The binder covers a largely hydrophobic surface on a thioredoxin domain-containing protein from Streptomyces, made up of a β-strand, nearby helices and the N-terminal loop. The binder is a nanobody, numbered sequentially along its chain, as is the target. Every structure and binding effect here is computed, and none is measured.

Target sequence: MDPGAREKAPALAGEDLDGRAVSLAGFHGQVVVLNVWGSWCAPCRAEADDLERLSRQTRGEGVRFLGINTRDRDRAAAQSFVRAHEVSFPSLHDPDGELLLRFPPAALNPQAIPSTLVIDRRGRIAVSIGGAVTAGQLRPLLDRVVEEGEG

Starting nanobody: QVQLQESGGGLVQAGGSLRLSCAASGNTSNIIVMGWYRQAPGKERELVASIIDKGPTNYADSVKGRFTISRDNAKNTVYLQMNSLKPEDTAVYYCAALSMGFYINFSTLNFKYRYWGQGTQVTVSS

A model of the two together, with the target as the first chain:
């Protein structure tokens, strides 16, 4: 393991889809799964139910999910997606993709939507995943980060 | 900082079986993907099988149903059970590993492996 090689996640803060203040810093001390998605994104629809199931299964393990809704000019489309898939975790609204640009290019490709990142308890990027992901693919990686404790 | 050592290669008749092993040593706690690649003379290195932690697995179409990848995380060892071997399976087989902290793309399953073994020769005679 090389925790010193992990890059710090950028400051991520803003409003969720309902206009409430949300920040990555607000989850300090927990493992965070960041999911970059858009309502226009078919592979995002394909993974949504798996991510919601995993979110519910891991909530008691010190894990929180936070979405980054990108390139949805109208919040209504993003809200319809959330209702359709019964997504229980908040999403930062990022219609212009500005939050994505805060990531180092090695950590996130803004053109690879969806993307999923696992942020360790110290706020560092432990895993960065491009493309749609299943619960079976994500859970083992998430478990490894959860088991690290402070890393 | 991770070293990979393959073993189990050799000469075998067509229809036979071999089991390859790859032991990881060094700073192994962050290894999340292990895989097997092969390279026949004059050909590019190609994926044979990969495994994320203790599953899920992925296989090249040419080996599905004949080869099985497995991993023993306690021993930091990955195995490739190769059954019903064919002459076209003749190649140098390489073990590869990827640690946390690096980018992964599950859509293509083309992982950018950081660590590679020295390779082990598998020769399948008719």
């Amino acid at each position: 393991m090389d925790p010193g090689a992990r890059e710090k996640a950028p400051a991520l803060a803003g409003e969720d889809l309902d206009g409430r203040a949300v920040s990555l810093a607000g989850f300090h001390g927990q493992v965070v799964v960041l999911n970059v998605w858009g309502s226009w994104c078919a592979p995002c629809r394909a993974e949504a139910d798996d991510l919601e199931r995993l979110s519910r299964q891991t909530r008691g393990e010190g894990v929180r999910f936070l979405g980054i809704n990108t390139r949805d000019r109208d919040r209504a489309a993003a809200q319809s997606f959330v209702r359709a898939h019964e997504v229980s975790f908040p999403s930062l609204h990022d219609p212009d993709g500005e939050l994505l640009l805060r990531f180092p290019p090695a950590a996130l490709n803004p053109q690879a939507i969806p993307s999923t990142l696992v942020i360790d308890r110290r706020g560092r990027i432990a895993v960065s995943i491009g493309g749609a992901v299943t619960a079976g693919q994500l859970r083992p990686l998430l478990d490894r980060v959860v088991e690290e404790g402070e890393g | 900082q991770v070293q990979l050592q393959e073993s189990g290669g050799g000469l075998v008749q067509a229809g036979g079986s071999l089991r390859l092993s790859c032991a990881a040593s060094g700073n192994t706690s962050n290894i999340i993907v292990m895989g097997w690649y092969r390279q026949a003379p004059g050909k590019e290195r190609e994926l044979v099988a990969s495994i994320i932690d203790k599953g899920p697995t992925n296989y090249a179409d040419s080996v599905k149903g004949r080869f099985t990848i497995s991993r023993d995380n306690a021993k930091n060892t990955v195995y490739l059970q190769m059954n019903s071997l064919k002459p076209e399976d003749t190649a140098v087989y390489y073990c590869a590993a990827l640690s946390m902290g690096f980018y992964i793309n599950f859509s293509t399953l083309n992982f950018k492996y950081r660590y590679w073994g020295q390779g082990t020769q598998v020769t399948v005679s008719s």

Each trial alters the template, meaning the best design so far. Residues belong to the nanobody unless marked as the target's.

Trial 1. The starting template has no reliable placement on the target, so its contacts are unknown. What does p.Thr28Ser + p.Gly101Leu + p.Phe102Ile do in the binding loops CDR1 and CDR3?

Prediction: The modelled interface deteriorates. Placement stays uncertain, so no contact explains the cost of these substitutions.

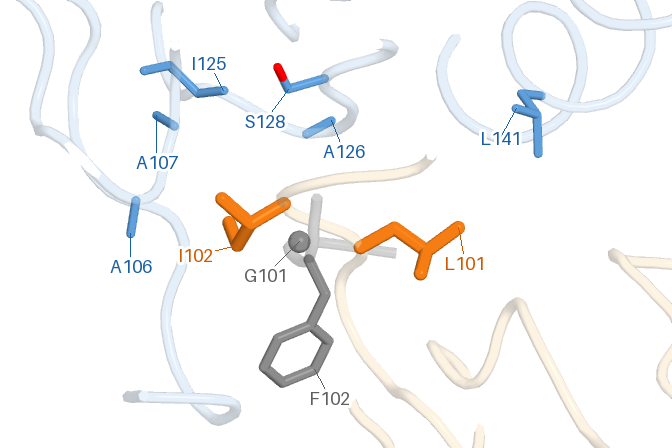
Substitutions p.Gly101Leu + p.Phe102Ile with target Ala106, Ile125 and Ser128; old side chains are gray, new ones orange and target residues blue. Only one of the repeated predictions is pictured each time, with dashes for its possible hydrogen bonds; the text follows the consensus of the predictions, so the two can differ.

Trial 2. What if CDR3 gains one aromatic ring and loses two through p.Gly101Tyr + p.Tyr103Val + p.Phe106Thr?

Prediction: Predicted affinity is lower. Lost nonpolar surface may matter, but there is no dependable pose to check.

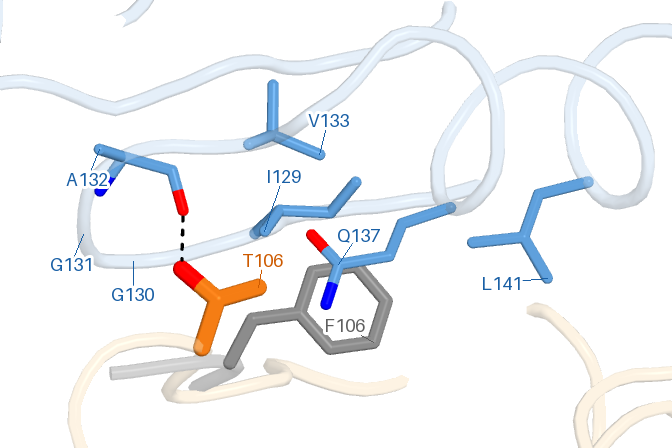
Substitution p.Phe106Thr with target Ile129, Val133 and Leu141.

Trial 3. How does p.Ile31Glu + p.Tyr103Leu + p.Phe106Lys fare, putting charges into CDR1 and CDR3?

Prediction: It is predicted to diminish binding. Charges may suit this surface poorly, though the contacts remain unresolved.

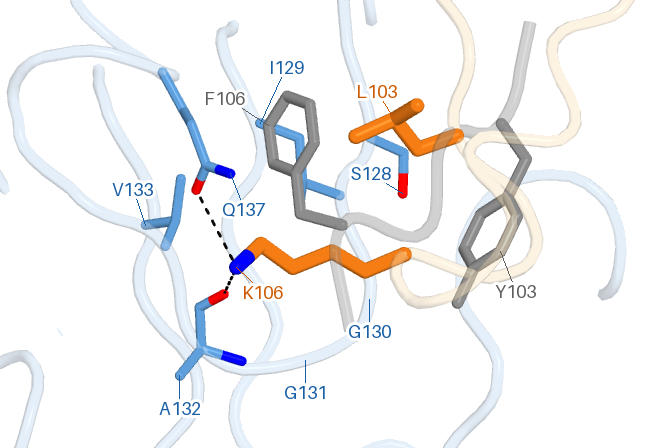
Substitutions p.Tyr103Leu + p.Phe106Lys with target Ser128, Ile129 and Val133.

Trial 4. What follows from p.Ile32Gln + p.Phe106Tyr + p.Ser107Gly, which makes two side chains more polar and frees the CDR3 backbone?

Prediction: The modelled interface deteriorates, with no trustworthy placement to show why.

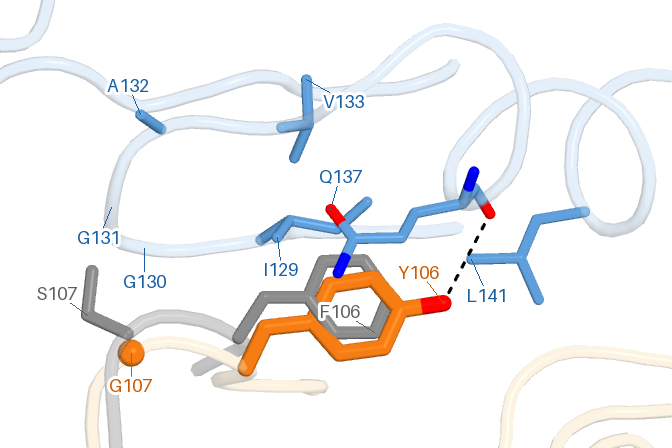
Substitutions p.Phe106Tyr + p.Ser107Gly with target Ile129, Val133 and Gln137.

Trial 5. What happens when p.Ile32Ala + p.Ile52Thr + p.Phe102Ile shrinks a hydrophobic side chain in each CDR?

Prediction: Predicted affinity is lower. Smaller side chains might bury less surface, but the binding geometry is uncertain.

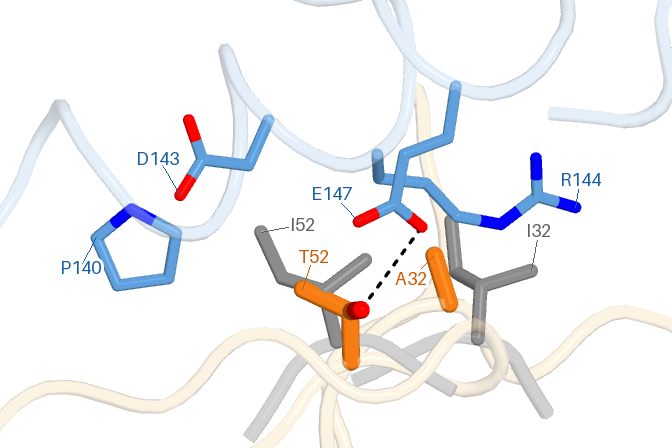
Substitutions p.Ile32Ala + p.Ile52Thr with target Pro140 and Arg144, the old binder overlaid on the new pose.

Trial 6. What comes of p.Ile31Leu + p.Asp53Pro + p.Ile104Leu, two conservative swaps and the removal of a CDR2 charge?

Prediction: Predicted affinity is about the same, and the template stays. Without a settled pose, this says little about what these positions tolerate.

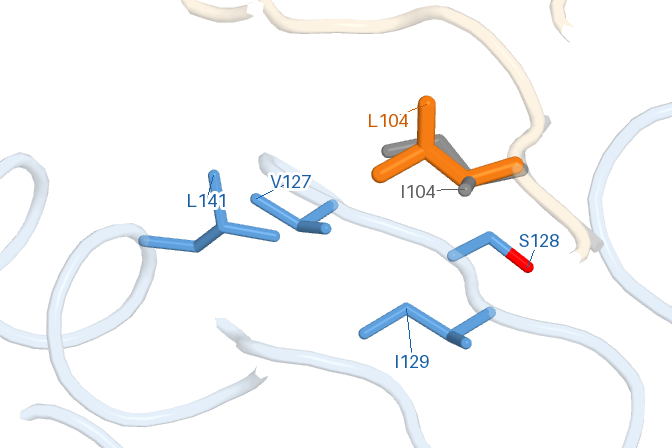
Substitution p.Ile104Leu with target Val127, Ser128 and Ile129.

Trial 7. How does the design respond to p.Ile31Val + p.Tyr103Pro + p.Ile104Ser, which trims CDR1 and replaces two bulky CDR3 residues?

Prediction: The set is predicted to diminish binding. Proline may constrain the loop awkwardly, although no reliable contacts support this.

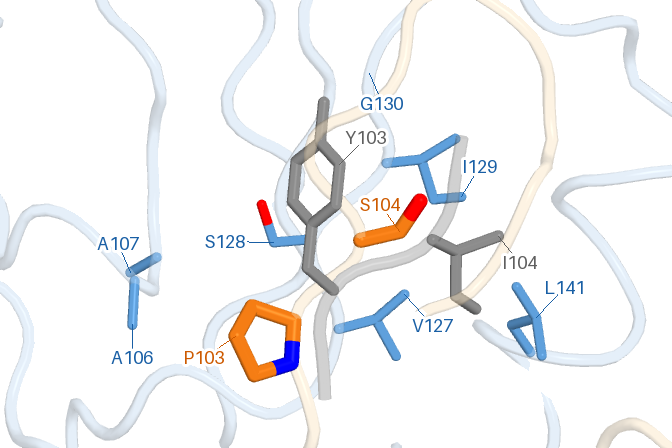
Substitutions p.Tyr103Pro + p.Ile104Ser with target Ala106, Ser128 and Ile129.

Trial 8. What results from p.Phe102Tyr + p.Tyr103His + p.Arg114Gln, which alters two rings and removes a positive charge in CDR3?

Prediction: The modelled interface improves greatly, and this becomes the template. The nanobody now has a defined pose. Tyr102 lies against target Met1, Glu7, Ala106, Ala107, Ile125 and Ser128, and hydrogen-bonds to the backbone of target Glu7 and Ile125. His103 only grazes target Ser128, and Gln114 makes no lasting contact. The hydroxyl of Tyr102 plausibly anchors the loop, but its effect is not isolated from the other substitutions.

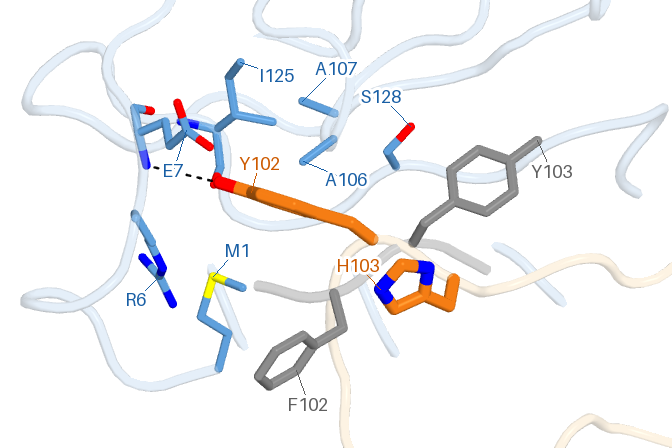
Substitutions p.Phe102Tyr + p.Tyr103His with target Met1, Glu7, Ile125 and Ser128.

Trial 9. Val33 in CDR1 and Ser99 in CDR3 lack steady contacts. Met100 touches target Val127, Leu141, Arg144 and Val145, and shares a backbone hydrogen bond with target Met1. What does p.Val33Ile + p.Ser99Pro + p.Met100Leu do?

Prediction: It is predicted to boost binding, and all three substitutions join the template. Ile33 has no steady contact, while Pro99 brushes target Met1. Leu100 keeps the backbone bond and the contacts with target Leu141 and Arg144. Tyr102 trades its two bonds to the target backbone for one to target Glu7, and Asn30 loses its bond to target Asp2. These contacts do not explain the gain; proline may stiffen CDR3 in a useful shape.

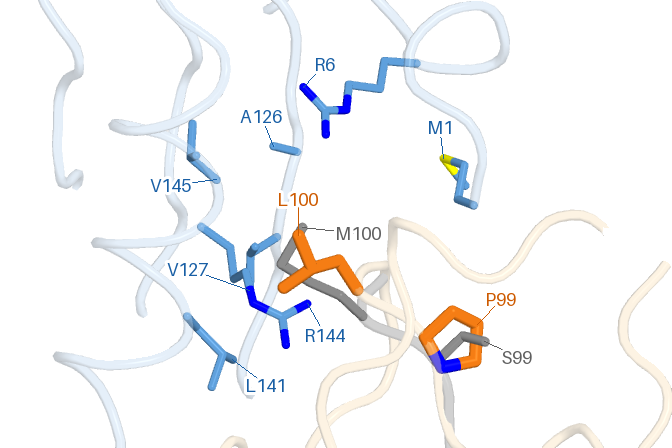
Substitutions p.Ser99Pro + p.Met100Leu with target Met1, Leu141 and Arg144.

Trial 10. In CDR2, Ile52 rests on target Pro140 and Asp53 forms a salt bridge with target Arg144. Leu100 meets target Met1, Leu141 and Arg144. What is the effect of p.Ile52Asn + p.Asp53Gln + p.Leu100Met?

Prediction: Predicted affinity is much lower. Asn52 still touches target Pro140, Met100 regains target Val127 and Val145, and Gln53 offers target Arg144 only a neutral hydrogen bond. Because methionine served in the previous template, the lost charge pairing and more polar position 52 are the likelier causes.

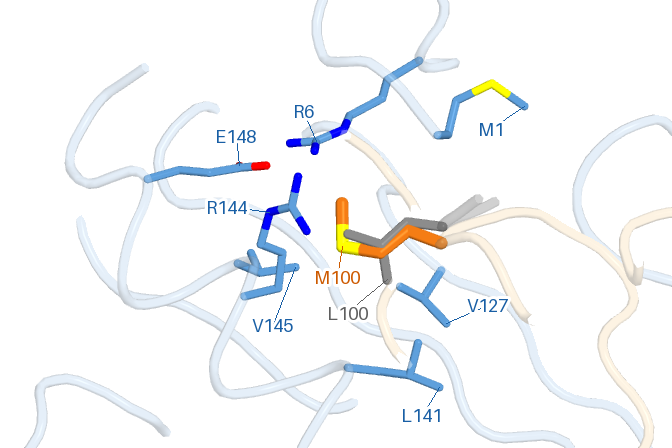
Substitution p.Leu100Met with target Val127, Arg144 and Val145.

Trial 11. Ile32 nestles against target Pro140, Leu141 and Arg144, Asp53 pairs with that arginine, and Gly101 shares a backbone hydrogen bond with target Ser128. How does p.Ile32Tyr + p.Asp53Arg + p.Gly101Thr fare?

Prediction: The modelled interface deteriorates sharply. Tyr32 bonds to the backbone of target Gln137, but target Arg144 loses its salt bridge and its bonds to the Ser29 and Ile31 backbones. Arg53 and Thr101 hardly reach the target, while Tyr102 takes over the backbone bond to target Ser128. Repulsion between arginines and shifted strand pairing may both contribute.

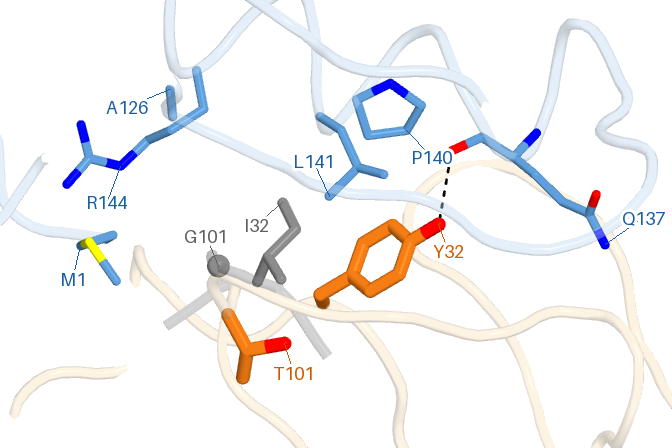
Substitutions p.Ile32Tyr + p.Gly101Thr with target Met1, Gln137, Pro140 and Arg144.

Trial 12. Ile32 lies on the helix bearing target Arg144, Tyr102 bonds to target Glu7, and Phe106 covers target Ile129, Val133, Gln137 and Leu141. What follows from p.Ile32Thr + p.Tyr102Leu + p.Phe106Pro?

Prediction: The set is predicted to diminish binding greatly, and the pose becomes uncertain. Removing two well-packed rings and shrinking residue 32 probably strips away much of the hydrophobic contact.

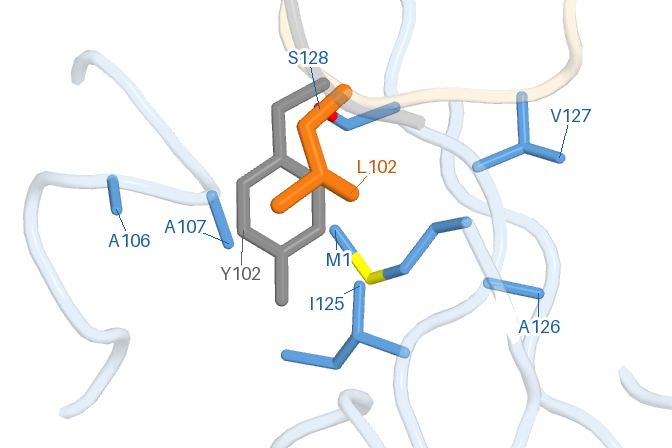
Substitution p.Tyr102Leu with target Met1, Ala106, Ala107 and Ile125.

Trial 13. The Ser29 backbone and the Asp53 side chain both engage target Arg144, and Ile52 touches target Pro140. What does p.Ser29Gly + p.Ile52Ser + p.Asp53Gly bring?

Prediction: Predicted affinity is far lower. Gly29 keeps the backbone bond and Ser52 still reaches target Pro140, but Gly53 makes no steady contact. The missing salt bridge is a likely cause, alongside less bulk at 52 and looser loops.

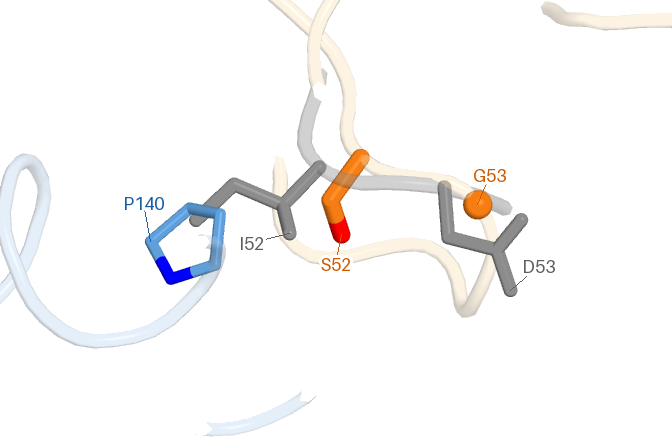
Substitutions p.Ile52Ser + p.Asp53Gly with target Pro140, the old binder overlaid on the new pose.

Trial 14. Pro56 in CDR2 skims target Gly136 and Pro140, whereas Tyr102 and Phe106 pack broadly around the target strand. What happens with p.Pro56Glu + p.Tyr102Met + p.Phe106Arg?

Prediction: The modelled interface deteriorates severely, leaving no dependable pose. Methionine lacks the ring and hydroxyl of tyrosine, and arginine probably suits the nonpolar patch around target Ile129 poorly.

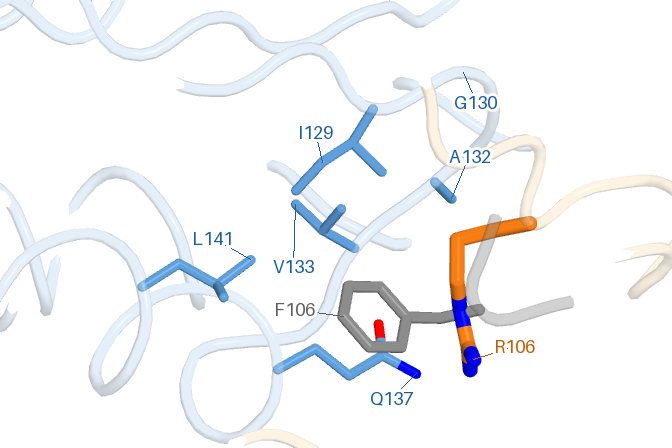
Substitution p.Phe106Arg with target Ile129, Val133 and Leu141.

Trial 15. His103 touches target Ala106, Asn105 bonds to the backbone of target Gly130, and Phe106 spans the patch from target Ile129 to Leu141. What comes of p.His103Trp + p.Asn105Ser + p.Phe106Tyr?

Prediction: Predicted affinity is much lower, despite new bonds from Trp103 and Tyr106 to the backbone of target Ser128 and Gln137, respectively. Ser105 loses the bond to target Gly130, Tyr106 misses target Leu141, and Ile104 no longer packs against target Ile129. Disturbed packing along the strand may outweigh the added bonds.

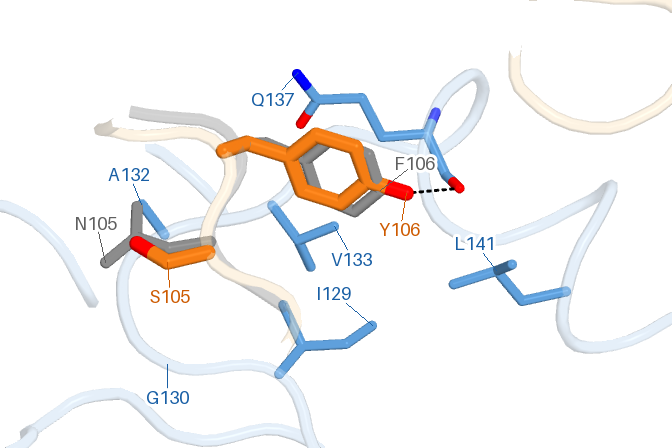
Substitutions p.Asn105Ser + p.Phe106Tyr with target Gly130, Gln137 and Leu141.

Trial 16. Pro56 makes only glancing contact, and Tyr102 bonds to target Glu7. Ile104 pairs its backbone with target Ser128 and Gly130 while resting on target Ile129. How does p.Pro56Arg + p.Tyr102Trp + p.Ile104Leu fare?

Prediction: It is predicted to diminish binding steeply, and the nanobody can no longer be placed reliably. Tryptophan may be too bulky for the tyrosine's site and cannot supply its hydroxyl, though the other substitutions could share responsibility.

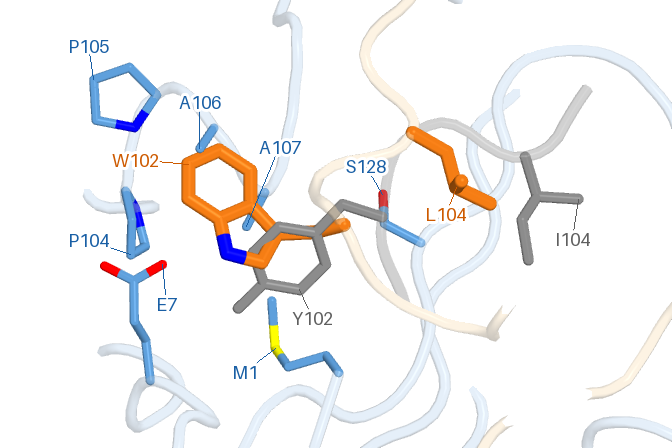
Substitutions p.Tyr102Trp + p.Ile104Leu with target Glu7, Ala106 and Ser128, the variant overlaid on the earlier design's pose.

The best design overall is the template from trial 9. It carries p.Val33Ile + p.Ser99Pro + p.Met100Leu + p.Phe102Tyr + p.Tyr103His + p.Arg114Gln, and its predicted affinity is far higher than at the start.

Final nanobody: QVQLQESGGGLVQAGGSLRLSCAASGNTSNIIIMGWYRQAPGKERELVASIIDKGPTNYADSVKGRFTISRDNAKNTVYLQMNSLKPEDTAVYYCAALPLGYHINFSTLNFKYQYWGQGTQVTVSS

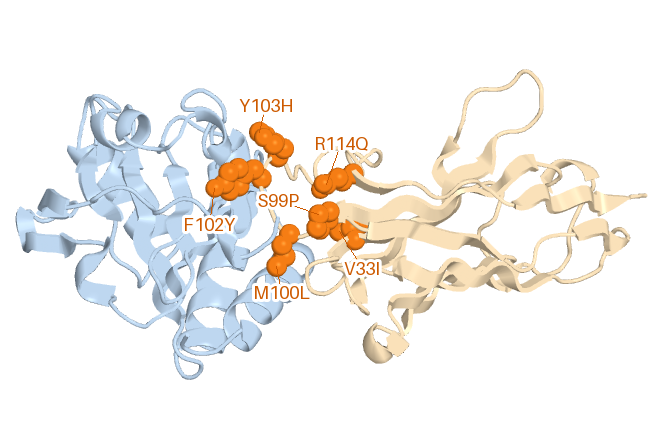
The final complex, with the target pale blue, the binder pale orange and side chains that differ from the start as orange spheres.

The predictions favor a CDR3 that hydrogen-bonds to the target backbone at Ser128 and Gly130 through binder Gly101, Ile104 and Asn105. They favor tyrosine at 102, present in every reliably placed design, and phenylalanine at 106 over target Ile129, Val133 and Leu141. Along the target helix, they favor aliphatic side chains at binder positions 32, 52 and 100, with an acidic residue at 53 facing target Arg144.

Because substitutions come in groups, these individual preferences are inferences. With that caution, the predictions argue against replacing Tyr102, removing or reversing the charge at 53, putting polar or charged groups at 106, or trading hydrophobic packing for extra hydrogen bonds.